# Redesigning a nanobody against an Enterococcus BRCT domain-containing protein

Our target is a BRCT domain-containing protein from Enterococcus: MNFFVWLLNQSFLMFIRLVQNRGDFYVRKEREFVVFTGSLSSMTRKRAQALVTGVGWNVQHAVTKQTTLLVVGYRQTKLTDPLDQSRKKLTALALKCEGQKLQLISEKEFLLKIKESIDQLYQNVI

Our starting nanobody, numbered sequentially along its chain: QVQLQESGGGLVQAGGSLRLSCAASGNTFLLQFMGWYRQAPGKEREFVAAISDDGNTHYADSVKGRFTISRDNAKNTVYLQMNSLKPEDTAVYYCASLIGDYWGQGTQVTVSS

Predicted complex (target, then binder):
Amino acid sequence: MNFFVWLLNQSFLMFIRLVQNRGDFYVRKEREFVVFTGSLSSMTRKRAQALVTGVGWNVQHAVTKQTTLLVVGYRQTKLTDPLDQSRKKLTALALKCEGQKLQLISEKEFLLKIKESIDQLYQNVI
Amino acid sequence: QVQLQESGGGLVQAGGSLRLSCAASGNTFLLQFMGWYRQAPGKEREFVAAISDDGNTHYADSVKGRFTISRDNAKNTVYLQMNSLKPEDTAVYYCASLIGDYWGQGTQVTVSS
Repeated sequence: MNFFVWLLNQSFLMFIRLVQNRGDFYVRKEREFVVFTGSLSSMTRKRAQALVTGVGWNVQHAVTKQTTLLVVGYRQTKLTDPLDQSRKKLTALALKCEGQKLQLISEKEFLLKIKESIDQLYQNVI
Repeated sequence: QVQLQESGGGLVQAGGSLRLSCAASGNTFLLQFMGWYRQAPGKEREFVAAISDDGNTHYADSVKGRFTISRDNAKNTVYLQMNSLKPEDTAVYYCASLIGDYWGQGTQVTVSS
């Protein structure tokens, strides 16, 4: 094997690492951990959760120390929903106040974040 | 959009009291969770107290038992009653709407020894 063939192999290995890094970038590490509380005016919770998964984020059903977004919808008077919504809000407030990087956002802000994520994917298309 | 304006700051001797007010206007949905933060010179902004529209409250450990947060939903106004003030309570106090992270301009509280 001559020196030029060896050098081409090294360049190929560097390209493979760059492609792998771009793959990690395009797939993106799971950035947001999203909890919903209350009802959304534009779509069902199931459809909103599908958008979260679709942009590479994670759905959570309870607020935890990993949660990054709590999407606050309007209040419902269903028996189970009012208690669950209050608990999620209080837990998120406590964690945010203790320094967790957690945002409480409206439905519009949620949709804007989804739009921004899709715009980023669009810009990354080769 | 919301606008928040704090008032009631000033100079007070240790052991004294102050009452801060935060007049809020704008989208009332964004006013569901309101709070007070403070920032002393050279320190990071820290949480003080928060209140939900249904009256649930949360306090930093450093102010529990001395500070009381309350709200008047008819006036869209949030209050912070500060009792038994200490020199370490000296800071700029900020009103906040916690949905969307809106902030007021702050009001200075200075506690002399």

All structures and effects here are computed rather than measured, with each change judged by comparing predicted interfaces.

## Asp53Gly

We begin in the nanobody's CDR2 with Asp53Gly, which is predicted to bind worse. The aspartate forms a salt bridge with the target's Arg75; with glycine, the model cannot place the nanobody reliably. Lost charge or a looser loop could be responsible. We keep the starting design as our parent.

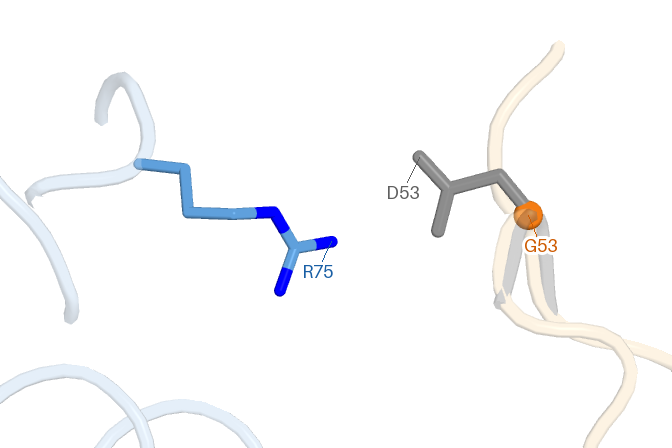
Asp53Gly overlaid on the parent's pose near Arg75, with the old side chain gray, the new residue orange and the target blue. These views use one predicted model apiece and draw its polar contacts as dashes; the text goes by what most predictions agree on, which may be fewer bonds.

## Phe29Val

In CDR1, Phe29Val is predicted to strengthen binding greatly. Phenylalanine lies against the target's Val72, Gly73 and Ser106, whereas valine meets Gly73 and Tyr74. Elsewhere, the nanobody gains hydrogen bonds from Gln32 to the target's Gly73 backbone and from Asp54 to its Ser86, plus a salt bridge from Asp53 to its Lys89. Perhaps the smaller side chain lets both loops settle closer. This becomes the parent.

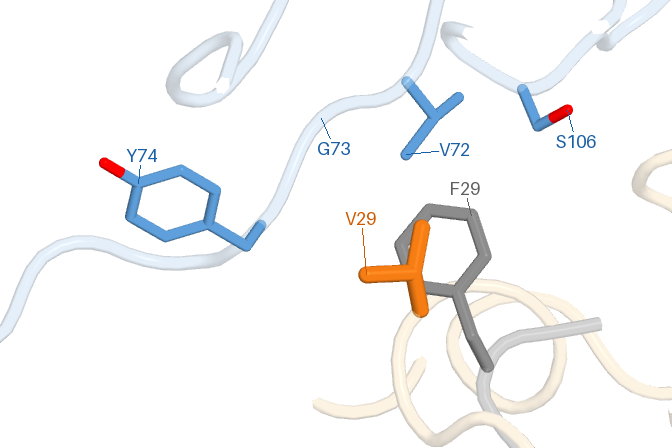
Phe29Val with the target's Val72, Gly73, Tyr74 and Ser106.

## Thr57Pro

Back in CDR2, Thr57Pro is predicted to be tolerated. Threonine only grazes the target's Leu90 and proline makes no consistent contact, so little seems to be at stake. Thr57 stays.

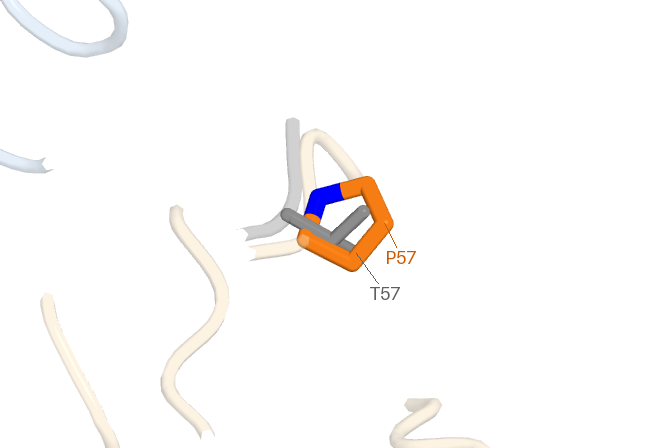
Thr57Pro, with no target residue near enough to draw.

## His58Phe

With His58Phe, next door, the nanobody is more likely to bind, by the model. Histidine touches Leu93, Ala94 and Cys97 on a target helix; phenylalanine here touches just Leu93. The nanobody's Phe47 and Leu98 also reach that leucine, while its Ala50 lets go. A nonpolar ring may suit this greasy patch better than a polar one. We carry it forward.

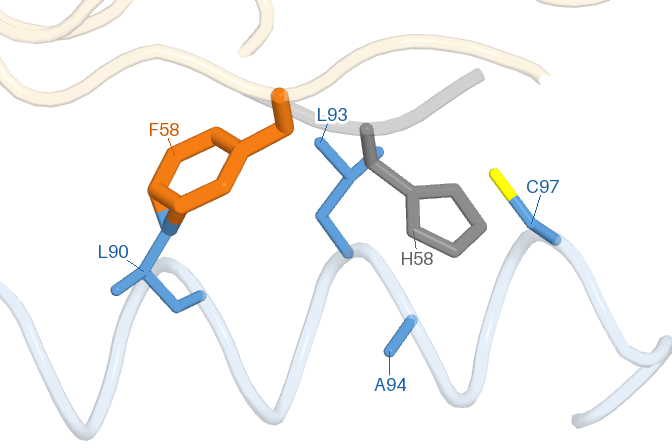
His58Phe beside the target's Leu90, Leu93, Ala94 and Cys97.

## Ser52Asp

Ser52Asp, also in CDR2, is predicted to be advantageous. Serine hardly reaches the target's Ser86, but aspartate hydrogen-bonds to it, although the nanobody's Leu98 loses contact with the target's Leu93. The new bond probably helps, and a negative charge should suit a surface bearing Arg75 and Lys89. Asp52 joins the parent.

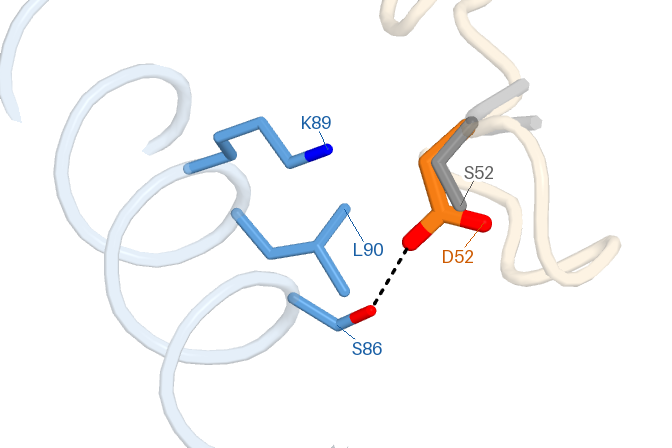
Ser52Asp with the target's Ser86, Lys89 and Leu90.

## Asp101Trp

Moving to CDR3, we find Asp101Trp inferior by the score. A salt bridge to the target's Lys96 gives way to a ring resting on that lysine, and the nanobody's Leu98 regains the target's Leu93. This design alone cannot tell us whether lost charge or added bulk does the harm. We keep aspartate.

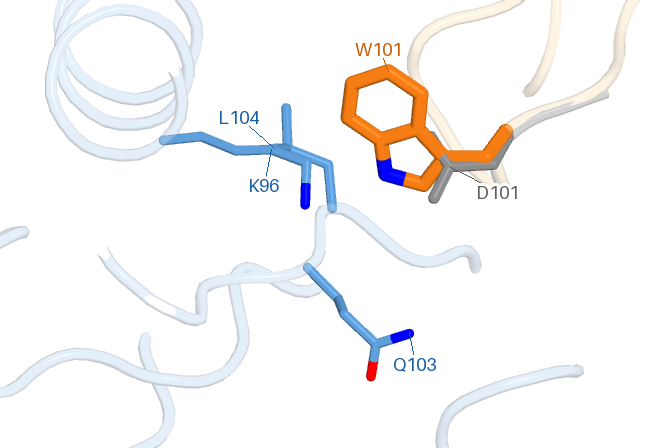
Asp101Trp near the target's Lys96, Gln103 and Leu104.

## Gln32Thr

Gln32Thr, in CDR1, leaves predicted binding about the same. Glutamine hydrogen-bonds to the target's Gly73 backbone and to Lys89, while the shorter threonine merely brushes Lys89. So those bonds apparently add little net benefit, perhaps because water can satisfy the same groups. The parent is unchanged.

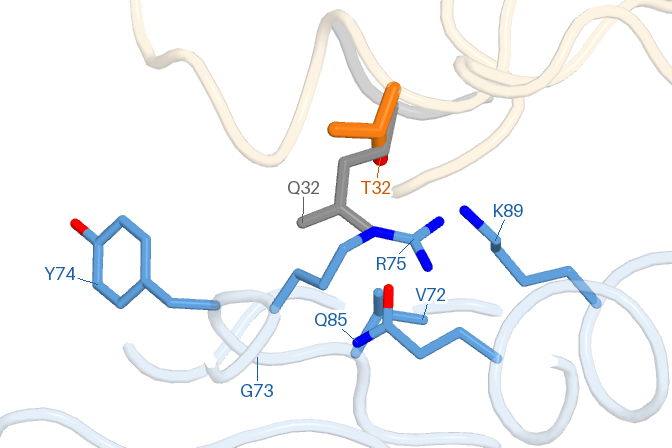
Gln32Thr among target residues including Gly73, Arg75 and Lys89.

## Asp54Glu

The model sees no real difference with Asp54Glu in CDR2. Both acids form a salt bridge with the target's Arg75 and a hydrogen bond with its Ser86. Glutamate also leans against the arginine, but the shared carboxylate seems to matter more than the length. We retain Asp54.

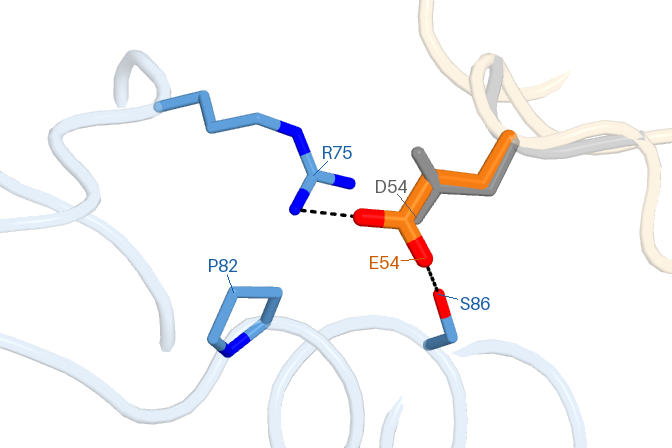
Asp54Glu with the target's Arg75, Pro82 and Ser86.

## Phe33Arg

Phe33Arg, in CDR1, is predicted to be severely damaging. The parent's ring nestles among the target's Lys89, Leu90, Leu93 and Leu104; with arginine, no dependable binding arrangement emerges. A positive charge among leucines, beside a lysine, is probably very costly. We discard it.

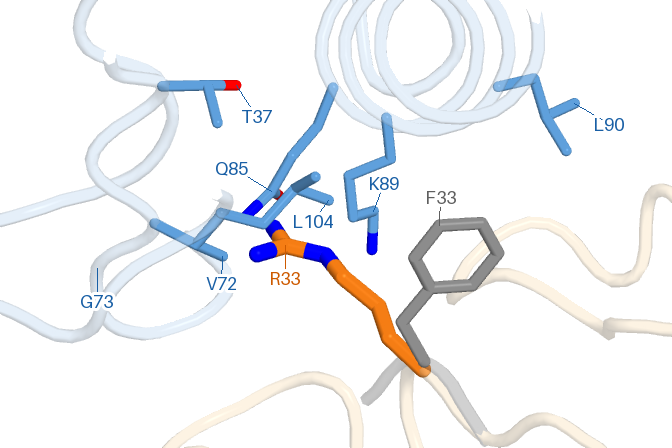
Phe33Arg overlaid on the parent's pose, near target residues including Lys89, Leu90 and Leu104.

## Phe33Tyr

At the same position, Phe33Tyr is predicted to bind far worse. Tyrosine keeps the target's Lys89 and Leu104 but loses Leu90 and Leu93. The nanobody's Val29, Phe47 and Asp52 also part from the target's Gly73, Leu93 and Ser86, respectively, though its Ala50 gains Leu93. Notice that we have added only a hydroxyl. The site seems unable to accept extra size or polarity, so Phe33 stays.

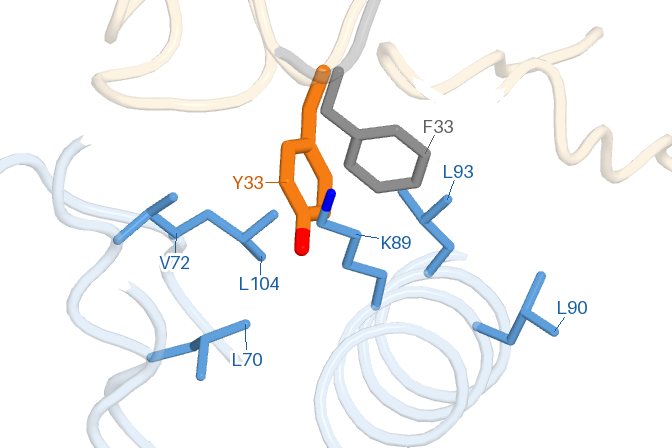
Phe33Tyr among target residues including Lys89, Leu90, Leu93 and Leu104.

## Asn56Ser

In CDR2, Asn56Ser is superior by the score. Asparagine rests on the target's Leu90, while serine only skims Leu90 and Ser86. The gains appear at the nanobody's Asp52, which now lies against the target's Lys89 and forms salt bridges with both Lys89 and Arg75. A smaller neighbor plausibly gives that aspartate room. This is our new parent.

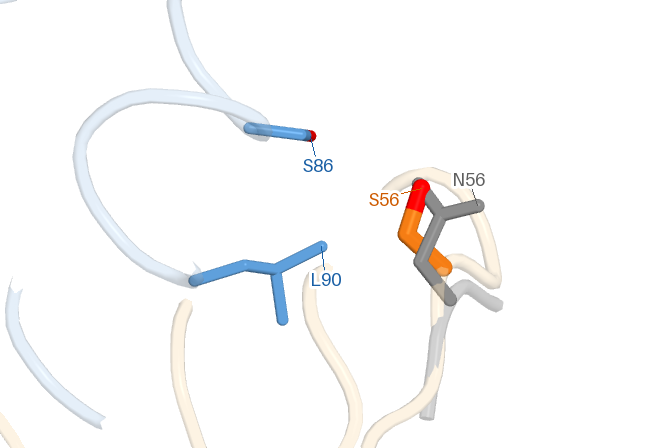
Asn56Ser beside the target's Ser86 and Leu90.

## Phe58Leu

Phe58Leu is predicted to be neutral. In this parent, the CDR2 phenylalanine covers the target's Leu93 and Ala94, and leucine does likewise. Taken with the earlier histidine, this suggests that nonpolar character counts here and a ring is optional. We keep Phe58.

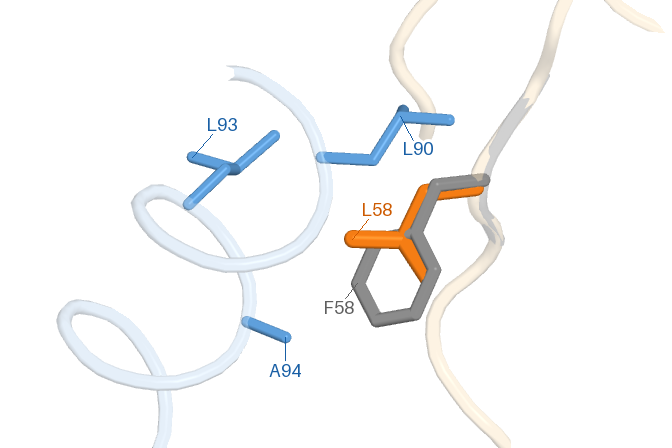
Phe58Leu against the target's Leu90, Leu93 and Ala94.

## Tyr102Lys

In CDR3, Tyr102Lys makes the nanobody about as likely to bind, by the model. Tyrosine sits at the fringe of the target's Glu109. Lysine could in principle pair with that acid, yet it finds no lasting contact. The parent stands.

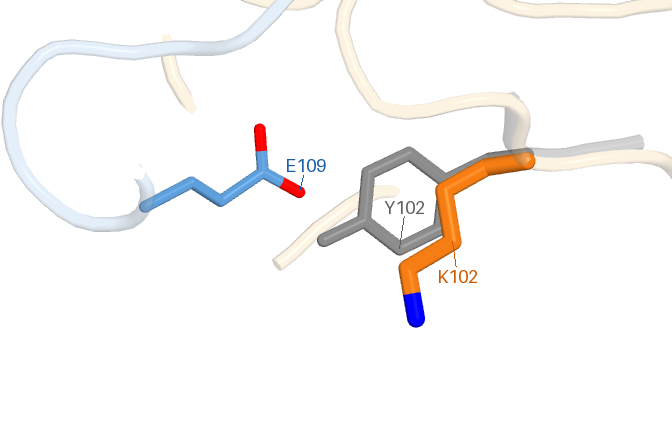
Tyr102Lys near the target's Glu109.

## Tyr102Gln

Predicted binding also holds steady with Tyr102Gln. The faint contact with the target's Glu109 disappears, and glutamine finds no stable replacement. This position appears peripheral, and we leave it as tyrosine.

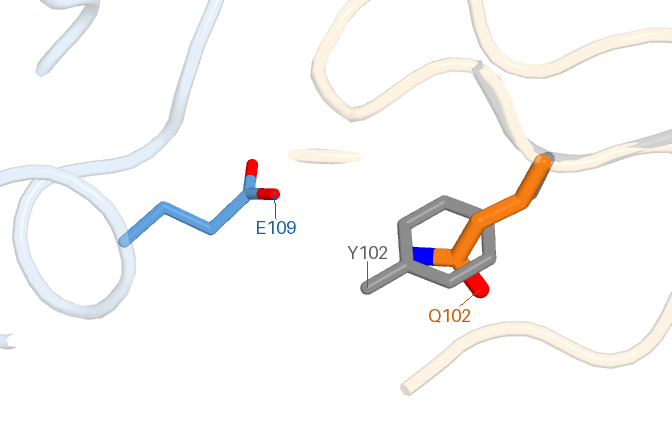
Tyr102Gln near the target's Glu109.

## Val29Arg

Returning to CDR1, Val29Arg is predicted to weaken binding. The parent's valine fits against the target's Val72, Gly73 and Tyr74, and arginine keeps only Tyr74. Since phenylalanine also fares worse than valine, this spot likely prefers something compact. Val29 remains.

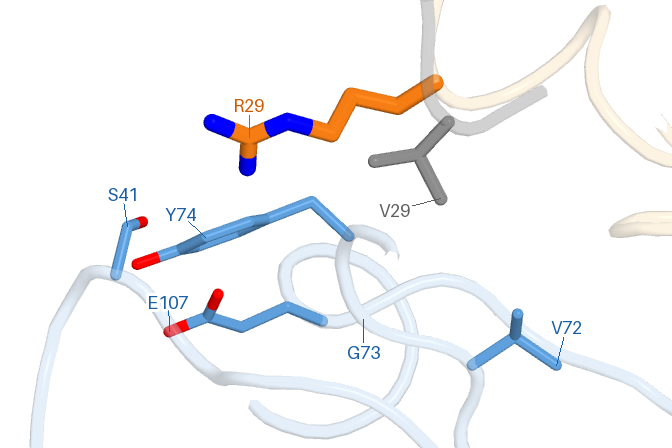
Val29Arg among target residues including Val72, Gly73 and Tyr74.

## Asp101Ser

Asp101Ser, in CDR3, is predicted to be tolerated. The salt bridge to the target's Lys96 dwindles to a glancing contact, with no clear cost. Now we can reread the tryptophan result: its bulk or greasiness is a likelier problem than the missing charge. We keep Asp101.

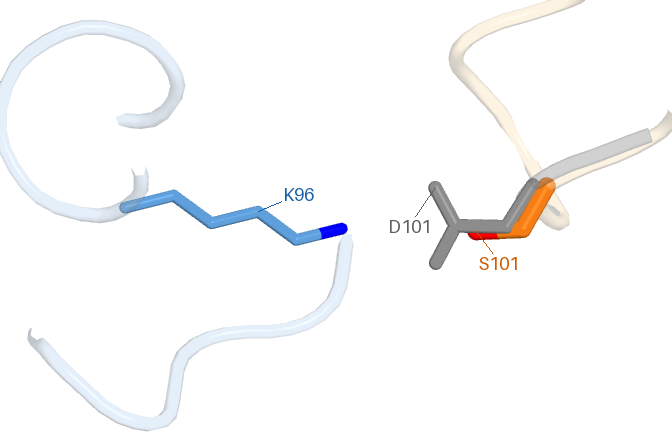
Asp101Ser beside the target's Lys96.

## Phe29Val, His58Phe, Ser52Asp and Asn56Ser together

Our best design combines these four changes. It is predicted to bind far better than the start, and the model is confident in its interface.

Here is its sequence: QVQLQESGGGLVQAGGSLRLSCAASGNTVLLQFMGWYRQAPGKEREFVAAIDDDGSTFYADSVKGRFTISRDNAKNTVYLQMNSLKPEDTAVYYCASLIGDYWGQGTQVTVSS

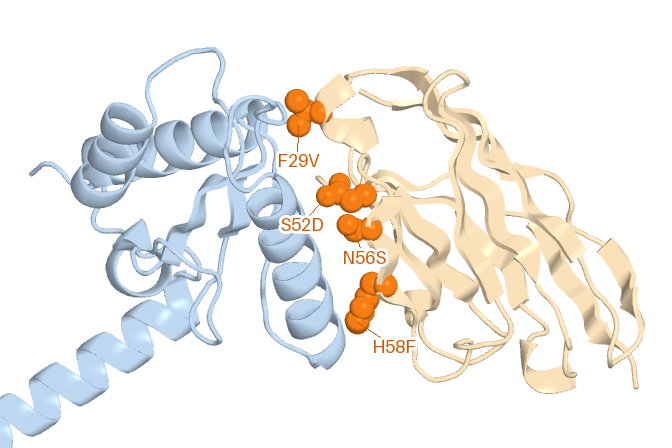
The final complex, with the target pale blue, the nanobody pale orange and the changed side chains as orange spheres.

So what does this target want? The predictions favor a nonpolar center, with the nanobody's Phe33 among the target's Lys89, Leu90, Leu93 and Leu104, and phenylalanine or leucine at 58 over the target's Leu93 and Ala94. At position 29 they favor compact valine against the target's Val72 to Tyr74.

They also favor an acidic CDR2 facing the target's Arg75, Ser86 and Lys89: aspartate at 52 and 53, either acid at 54, and a small serine nearby at 56. The nanobody's Phe47 and Ile99 add nonpolar contacts, and its Gly100 makes a backbone hydrogen bond with the target's Leu104, though we have not varied these three.

Nanobody positions 32, 57 and 102 accept the changes tried, and 101 accepts serine. The predictions argue against glycine at 53, tryptophan at 101, large side chains at 29 and, above all, tyrosine or arginine at 33.